User: The target is a polymerase beta nucleotidyltransferase domain-containing protein.

Target sequence: MCYTINEIKEKTVPIAREYGVKRMSLFGSYARGNANKESDVDIYIEKGKLKSLIRYYCFVSELEKALDCHVDVVTTGIEDKEFLDTIQSEGVLLYEEQGYGFRE

Starting nanobody, numbered sequentially: QVQLQESGGGLVQPGGSLRLSCAASGFTLDTQSMRWYRQAPGEEREFVAFIRILTGRTNYADSVKGRFTISRDNGKNTLYLQMNSLKPEDTAVYFCVAGFIFEPDSWGQGTQVTVSS

In silico complex, binder last:
Amino acid sequence: MCYTINEIKEKTVPIAREYGVKRMSLFGSYARGNANKESDVDIYIEKGKLKSLIRYYCFVSELEKALDCHVDVVTTGIEDKEFLDTIQSEGVLLYEEQGYGFRE
Amino acid sequence: QVQLQESGGGLVQPGGSLRLSCAASGFTLDTQSMRWYRQAPGEEREFVAFIRILTGRTNYADSVKGRFTISRDNGKNTLYLQMNSLKPEDTAVYFCVAGFIFEPDSWGQGTQVTVSS
Repeated sequence: MCYTINEIKEKTVPIAREYGVKRMSLFGSYARGNANKESDVDIYIEKGKLKSLIRYYCFVSELEKALDCHVDVVTTGIEDKEFLDTIQSEGVLLYEEQGYGFRE
Repeated sequence: QVQLQESGGGLVQPGGSLRLSCAASGFTLDTQSMRWYRQAPGEEREFVAFIRILTGRTNYADSVKGRFTISRDNGKNTLYLQMNSLKPEDTAVYFCVAGFIFEPDSWGQGTQVTVSS
């Protein structure tokens, strides 16, 4: 295993916060616990304040730099039943933006 | 902006093969994925196969694994679906779909595949 989930969280959460991502989850082999040194880190995001292609690819580049490996980022707008089922069944929440003071 | 045109559908006997093509134009860095979906009369659209543009990773519905192969030709912006060992249950209209980071999906008009003895 290249990284633990906690190591991934420590390296990636500051980047998600900086780019204004609403929600970020780990899926794939790292989330299942069977990753190897050649595994991609598979990340699902809800984009939040990520509004431009330039910022989106800067975000991906920062994740890859922080993890020193390939990162496959999937976002809303993909209609792929098997990916959606995978995210629902195995996703591990890494980051979610905090709400403002209007919550119950 | 992305225009998608499917071709290669037709009538084939069980056990036969077909290769679907999807000619695509207008791809940008916003294009995240290409997919095949299918819809039989009176049924919901069903996922068939997926390919990520950036990584080339593929994924398949359980019902088609081992029989269907999604691929693309980067030089011609063409998506393919090779369908082998076809069954009557594969009869459907097959749609090419482009997925984007910031835009709604784009769908082709579909090509009919009929598997019948």

Expert: Every structure and effect here is a prediction, and none rests on binding measurements.

User: What happens with threonine in place of the binder's Arg57, in CDR2?

Expert: Predicted binding is reduced. Arg57 forms salt bridges with the target's Asp40, Asp42 and Asp72, and the variant has no reliable pose. Short, neutral threonine probably cannot serve this acidic patch. The starting design remains the parent.

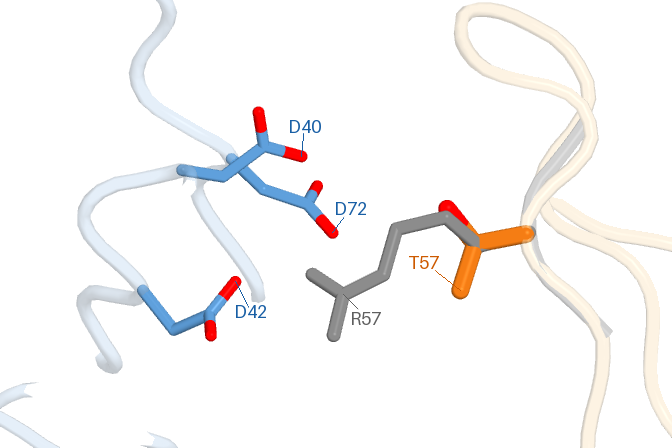
Threonine in place of Arg57, overlaid on the parent's pose near Asp40, Asp42 and Asp72, with the old side chain gray, the new one orange and target residues blue. Only one of the repeated predictions is pictured each time, with dashes for its possible hydrogen bonds; the description keeps to bonds found in a majority of the models.

User: What about arginine in place of Leu54 in CDR2, with tyrosine in place of Phe102 in CDR3?

Expert: Predicted affinity rises, and this becomes the parent. Leu54 only grazes the target's Tyr57, whereas arginine forms a salt bridge with Glu64 and a hydrogen bond to Val71's backbone. Tyr102 keeps much of phenylalanine's packing, against the target's Lys47, Lys51, Ser52 and Leu53, and adds hydrogen bonds to the backbone of Leu50 and Ser52. Either swap could account for the gain.

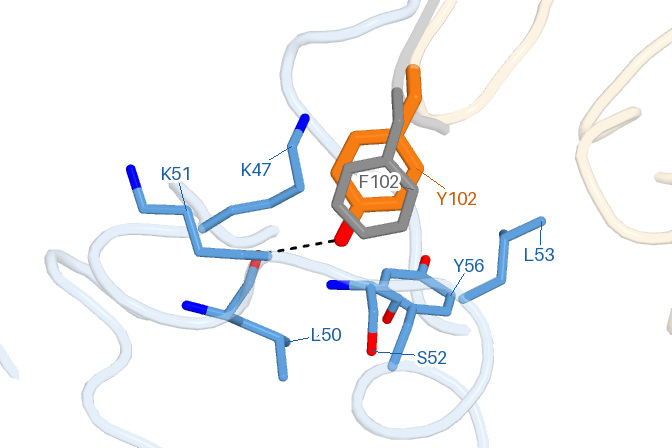
Tyrosine in place of Phe102, beside target Lys47, Leu50 to Leu53 and Tyr56.

User: And valine in place of Thr55, glycine in place of Arg57 and methionine in place of Tyr102?

Expert: This variant ranks lower and has no dependable pose. In the parent, Thr55 rests against the target's Asp72, Arg57 pairs with Asp40 and Asp42, and Tyr102 grips the loop around Ser52. A hydroxyl, a charge and a phenol ring go together, so the blame cannot be divided.

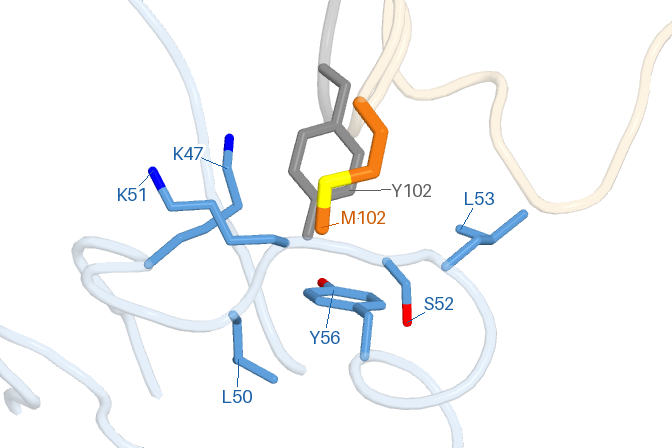
Methionine in place of Tyr102, with target Lys47, Leu50 to Leu53 and Tyr56.

User: How does isoleucine in place of Tyr102 fare?

Expert: Predicted binding is greatly reduced, and the pose becomes uncertain. Isoleucine is hydrophobic, but lacks the flat ring and hydroxyl that seem to suit that target loop.

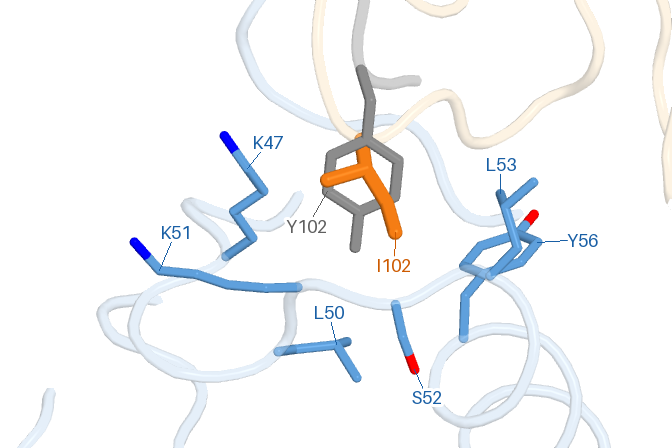
Isoleucine in place of Tyr102, near target Lys47, Leu50 to Leu53 and Tyr56.

User: What does serine in place of Thr55 do?

Expert: It is expected to help, and it carries forward. Serine still packs against the target's Asp72 and now hydrogen-bonds to it, perhaps because the hydroxyl turns more freely without threonine's methyl group. In the binder's framework, Tyr37 gains a hydrogen bond to target Glu79's backbone, while Arg35 loses a salt bridge to Asp80.

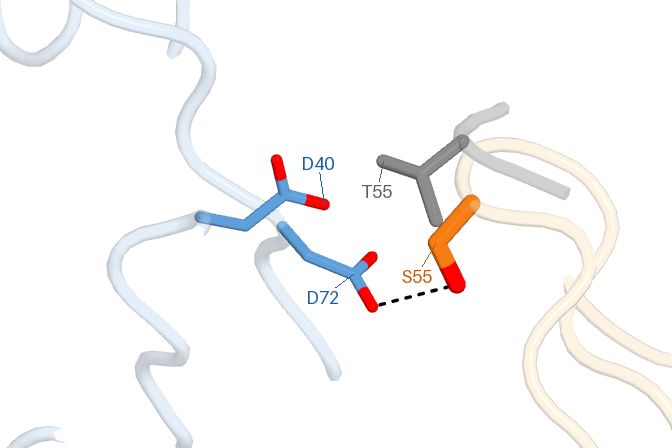
Serine in place of Thr55, with target Asp40 and Asp72.

User: And valine in place of Gly99, in CDR3?

Expert: Predicted binding is essentially unchanged, so the parent stays. Neither residue touches the target consistently. Elsewhere, the binder's Arg57 gains a salt bridge to Asp72, while its Arg52 loses one to Asp42 and the Tyr37 hydrogen bond disappears.

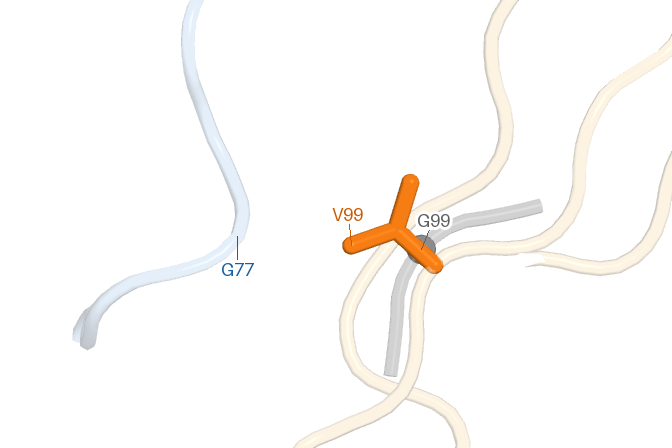
Valine in place of Gly99, near target Gly77.

User: What about tyrosine in place of Arg54?

Expert: Predicted affinity falls sharply. Arginine's salt bridge to the target's Glu64 is impossible for neutral tyrosine, and no trustworthy pose emerges. Positive charge probably matters here.

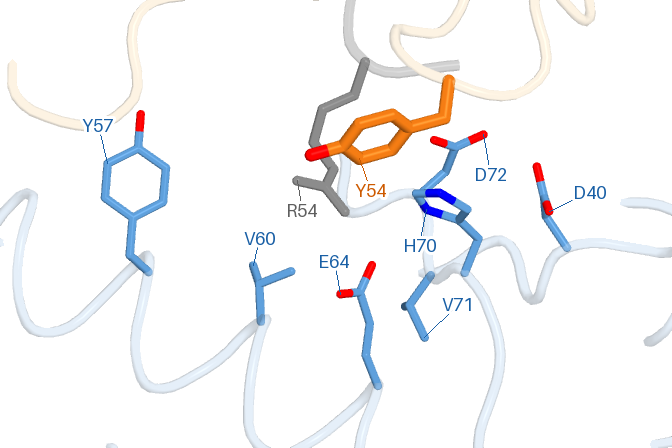
Tyrosine in place of Arg54, among target residues including Glu64, His70 and Val71.

User: Suppose CDR1 takes asparagine in place of Asp30 and isoleucine in place of Thr31, along with valine in place of Gly99?

Expert: That ranks higher and becomes the parent, though the contacts do not show why. Asn30 only brushes the target's Leu53, which aspartate packed against. Position 31 has no lasting contact before or after, and Val99 just reaches the target's Gly77 and Ile78. Valine alone made little difference, so the CDR1 swaps or the combination may be responsible.

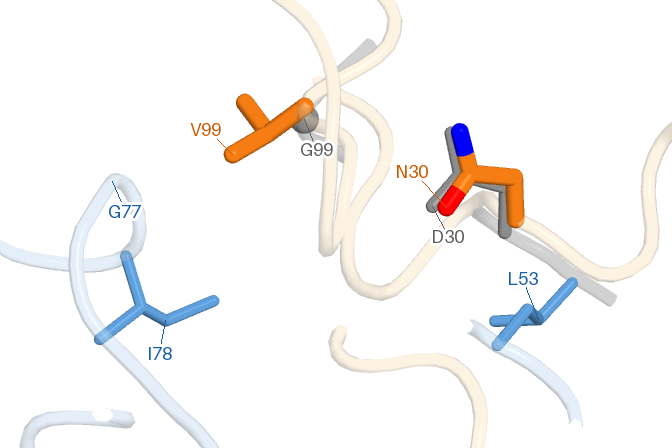
Asparagine in place of Asp30 and valine in place of Gly99, with target Leu53, Gly77 and Ile78.

User: What follows from glycine in place of Glu103, in CDR3?

Expert: Predicted binding is improved, and the swap is kept. Neither residue makes steady contact with the target, and neighboring Tyr102 even loses packing on the target's Tyr56. The effect may be indirect, through less negative charge or a more flexible CDR3.

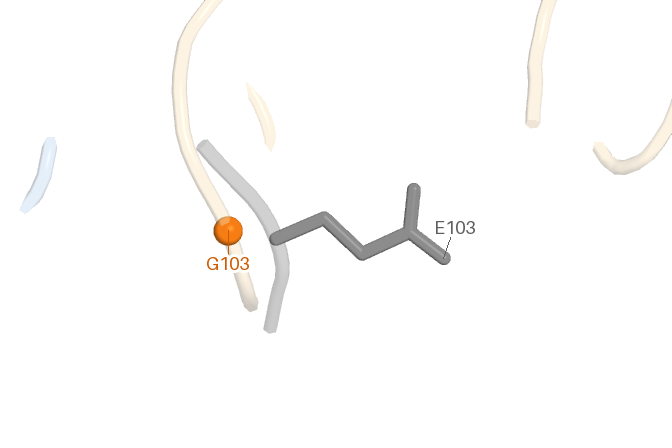
Glycine in place of Glu103, with no target residue close enough to draw.

User: And glutamate in place of Tyr102?

Expert: This is expected to hurt badly. Glutamate forms a salt bridge with the target's Lys47, but tyrosine's packing and backbone hydrogen bonds vanish. The binder's Gln32 also loses its hold on Thr76 and Ile78. A charge pair apparently cannot replace the ring's broad fit.

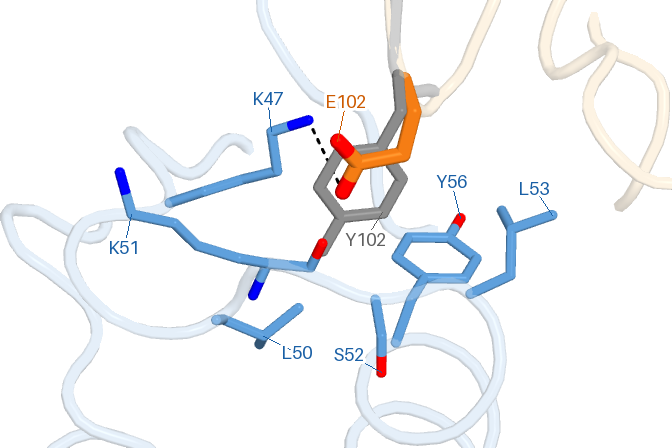
Glutamate in place of Tyr102, beside target Lys47, Leu50 to Leu53 and Tyr56.

User: How about tyrosine in place of Asn30, with aspartate in place of Arg57?

Expert: The variant ranks far lower, without a convincing pose. In the parent, Asn30 packs against the target's Leu53, and Arg57 pairs with Asp42 and Asp72. Aspartate would likely repel those acids, although the bulky tyrosine may contribute too.

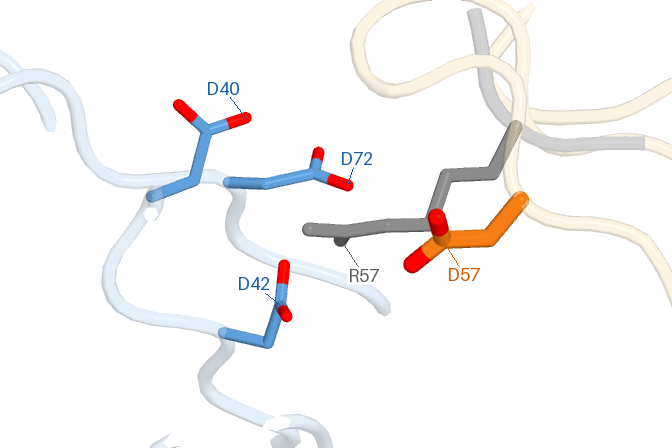
Aspartate in place of Arg57, near target Asp40, Asp42 and Asp72.

User: What if tyrosine in place of Arg54 comes with glycine in place of Val99?

Expert: Predicted affinity drops steeply. Tyrosine hydrogen-bonds to the target's Glu64 and packs on His70, but arginine supplied a salt bridge to Glu64 plus hydrogen bonds to His70 and Val71's backbone. Glycine gives up only light contact with Gly77 and Ile78. The earlier single swaps point to position 54 as the likelier cause.

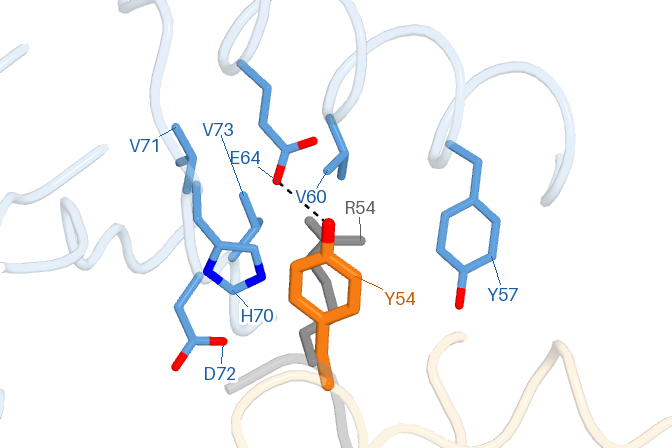
Tyrosine in place of Arg54, with target residues including Glu64, His70 and Val71.

User: And serine in place of Asn59, in CDR2?

Expert: It ranks about level with the parent and is not kept. Both small polar side chains hydrogen-bond to the target's Glu82. The binder's Arg35 regains its salt bridge to Asp80, with no evident benefit.

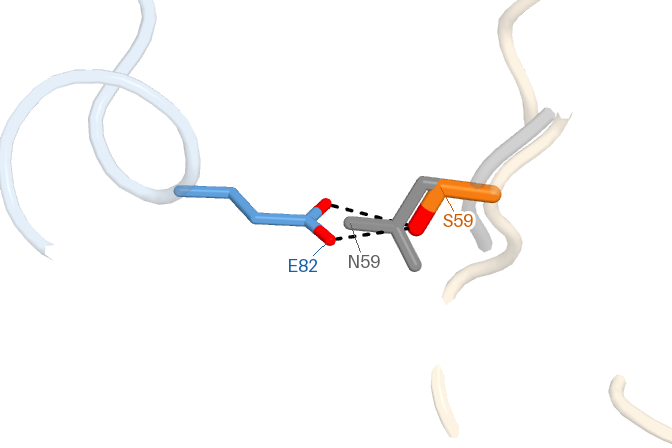
Serine in place of Asn59, beside target Glu82.

User: What about asparagine in place of Ile101, in CDR3?

Expert: Predicted binding is much reduced, and the pose is in doubt. Ile101 packs against the target's Leu53, Tyr56 and Tyr57 while its backbone hydrogen-bonds to Lys47. Polar asparagine is probably a poor match for that hydrophobic helix face.

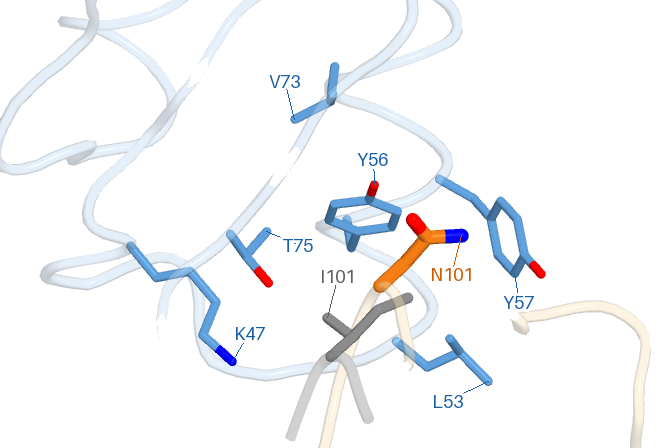
Asparagine in place of Ile101, among target residues including Lys47, Leu53, Tyr56 and Tyr57.

User: And histidine in place of the binder's Phe27, in CDR1?

Expert: Predicted affinity holds roughly steady, and the parent is retained. Either ring lies against the target's Leu53, suggesting that this contact tolerates some polarity.

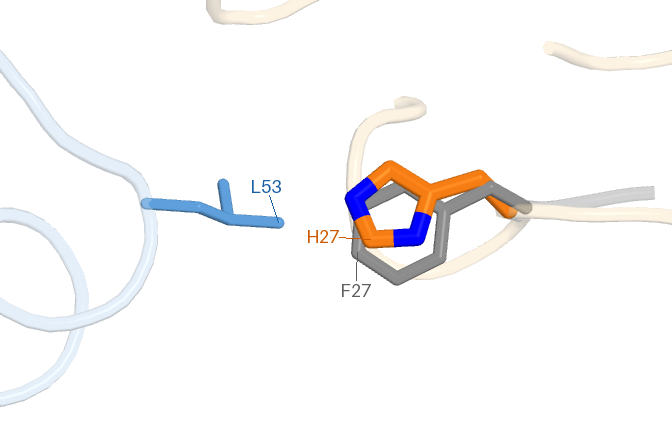
Histidine in place of binder Phe27, beside target Leu53.

User: What of aspartate in place of Asn30, threonine in place of Arg57 and tryptophan in place of Tyr102?

Expert: Together they are expected to hurt. Asp30 still packs on the target's Leu53, but Thr57 merely grazes Asp72, without arginine's salt bridges. Tryptophan extends the packing to Tyr56 yet loses the backbone hydrogen bonds, and the binder's Ile101 slips off Leu53 and Tyr57. Threonine was unfavorable alone, so tryptophan's own effect is unclear.

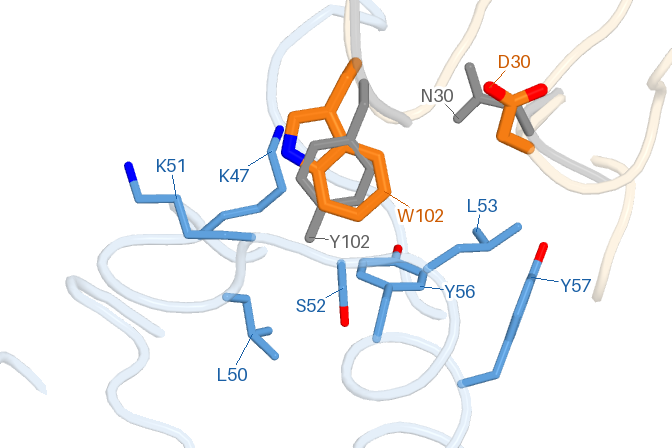
Tryptophan in place of Tyr102 and aspartate in place of Asn30, with target residues including Lys47, Leu53 and Tyr56.

User: Which design is best overall?

Expert: The parent that gained Gly103, which also carries Asn30, Ile31, Arg54, Ser55, Val99 and Tyr102. It ranks far above the start, with moderate confidence in its predicted interface.

Final sequence: QVQLQESGGGLVQPGGSLRLSCAASGFTLNIQSMRWYRQAPGEEREFVAFIRIRSGRTNYADSVKGRFTISRDNGKNTLYLQMNSLKPEDTAVYFCVAVFIYGPDSWGQGTQVTVSS

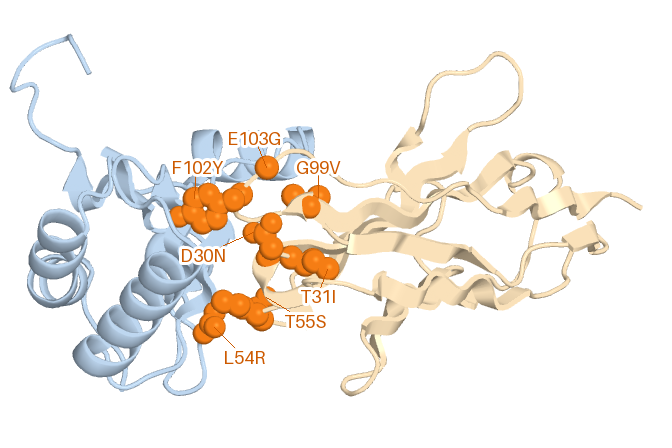
The final complex, with the target pale blue, the binder pale orange and side chains that differ from the start as orange spheres.

User: What does this target want from a binder?

Expert: The predictions favor a positively charged CDR2 facing the target's acids: Arg54 at Glu64, Arg57 at Asp42 and Asp72, and a small hydroxyl at 55 for Asp72. Arg52 also pairs with Asp72, though it was never varied. In CDR3, they favor hydrophobic Ile101 against the target's Leu53, Tyr56 and Tyr57, Tyr102 for packing and backbone hydrogen bonds around Ser52, and glycine over glutamate at 103. Binder positions 27 and 59 tolerate similar side chains.

The swaps to avoid, on these predictions, are those that strip the positive charge from 54 or 57, make 101 polar, or exchange the ring at 102 for an aliphatic or acidic side chain.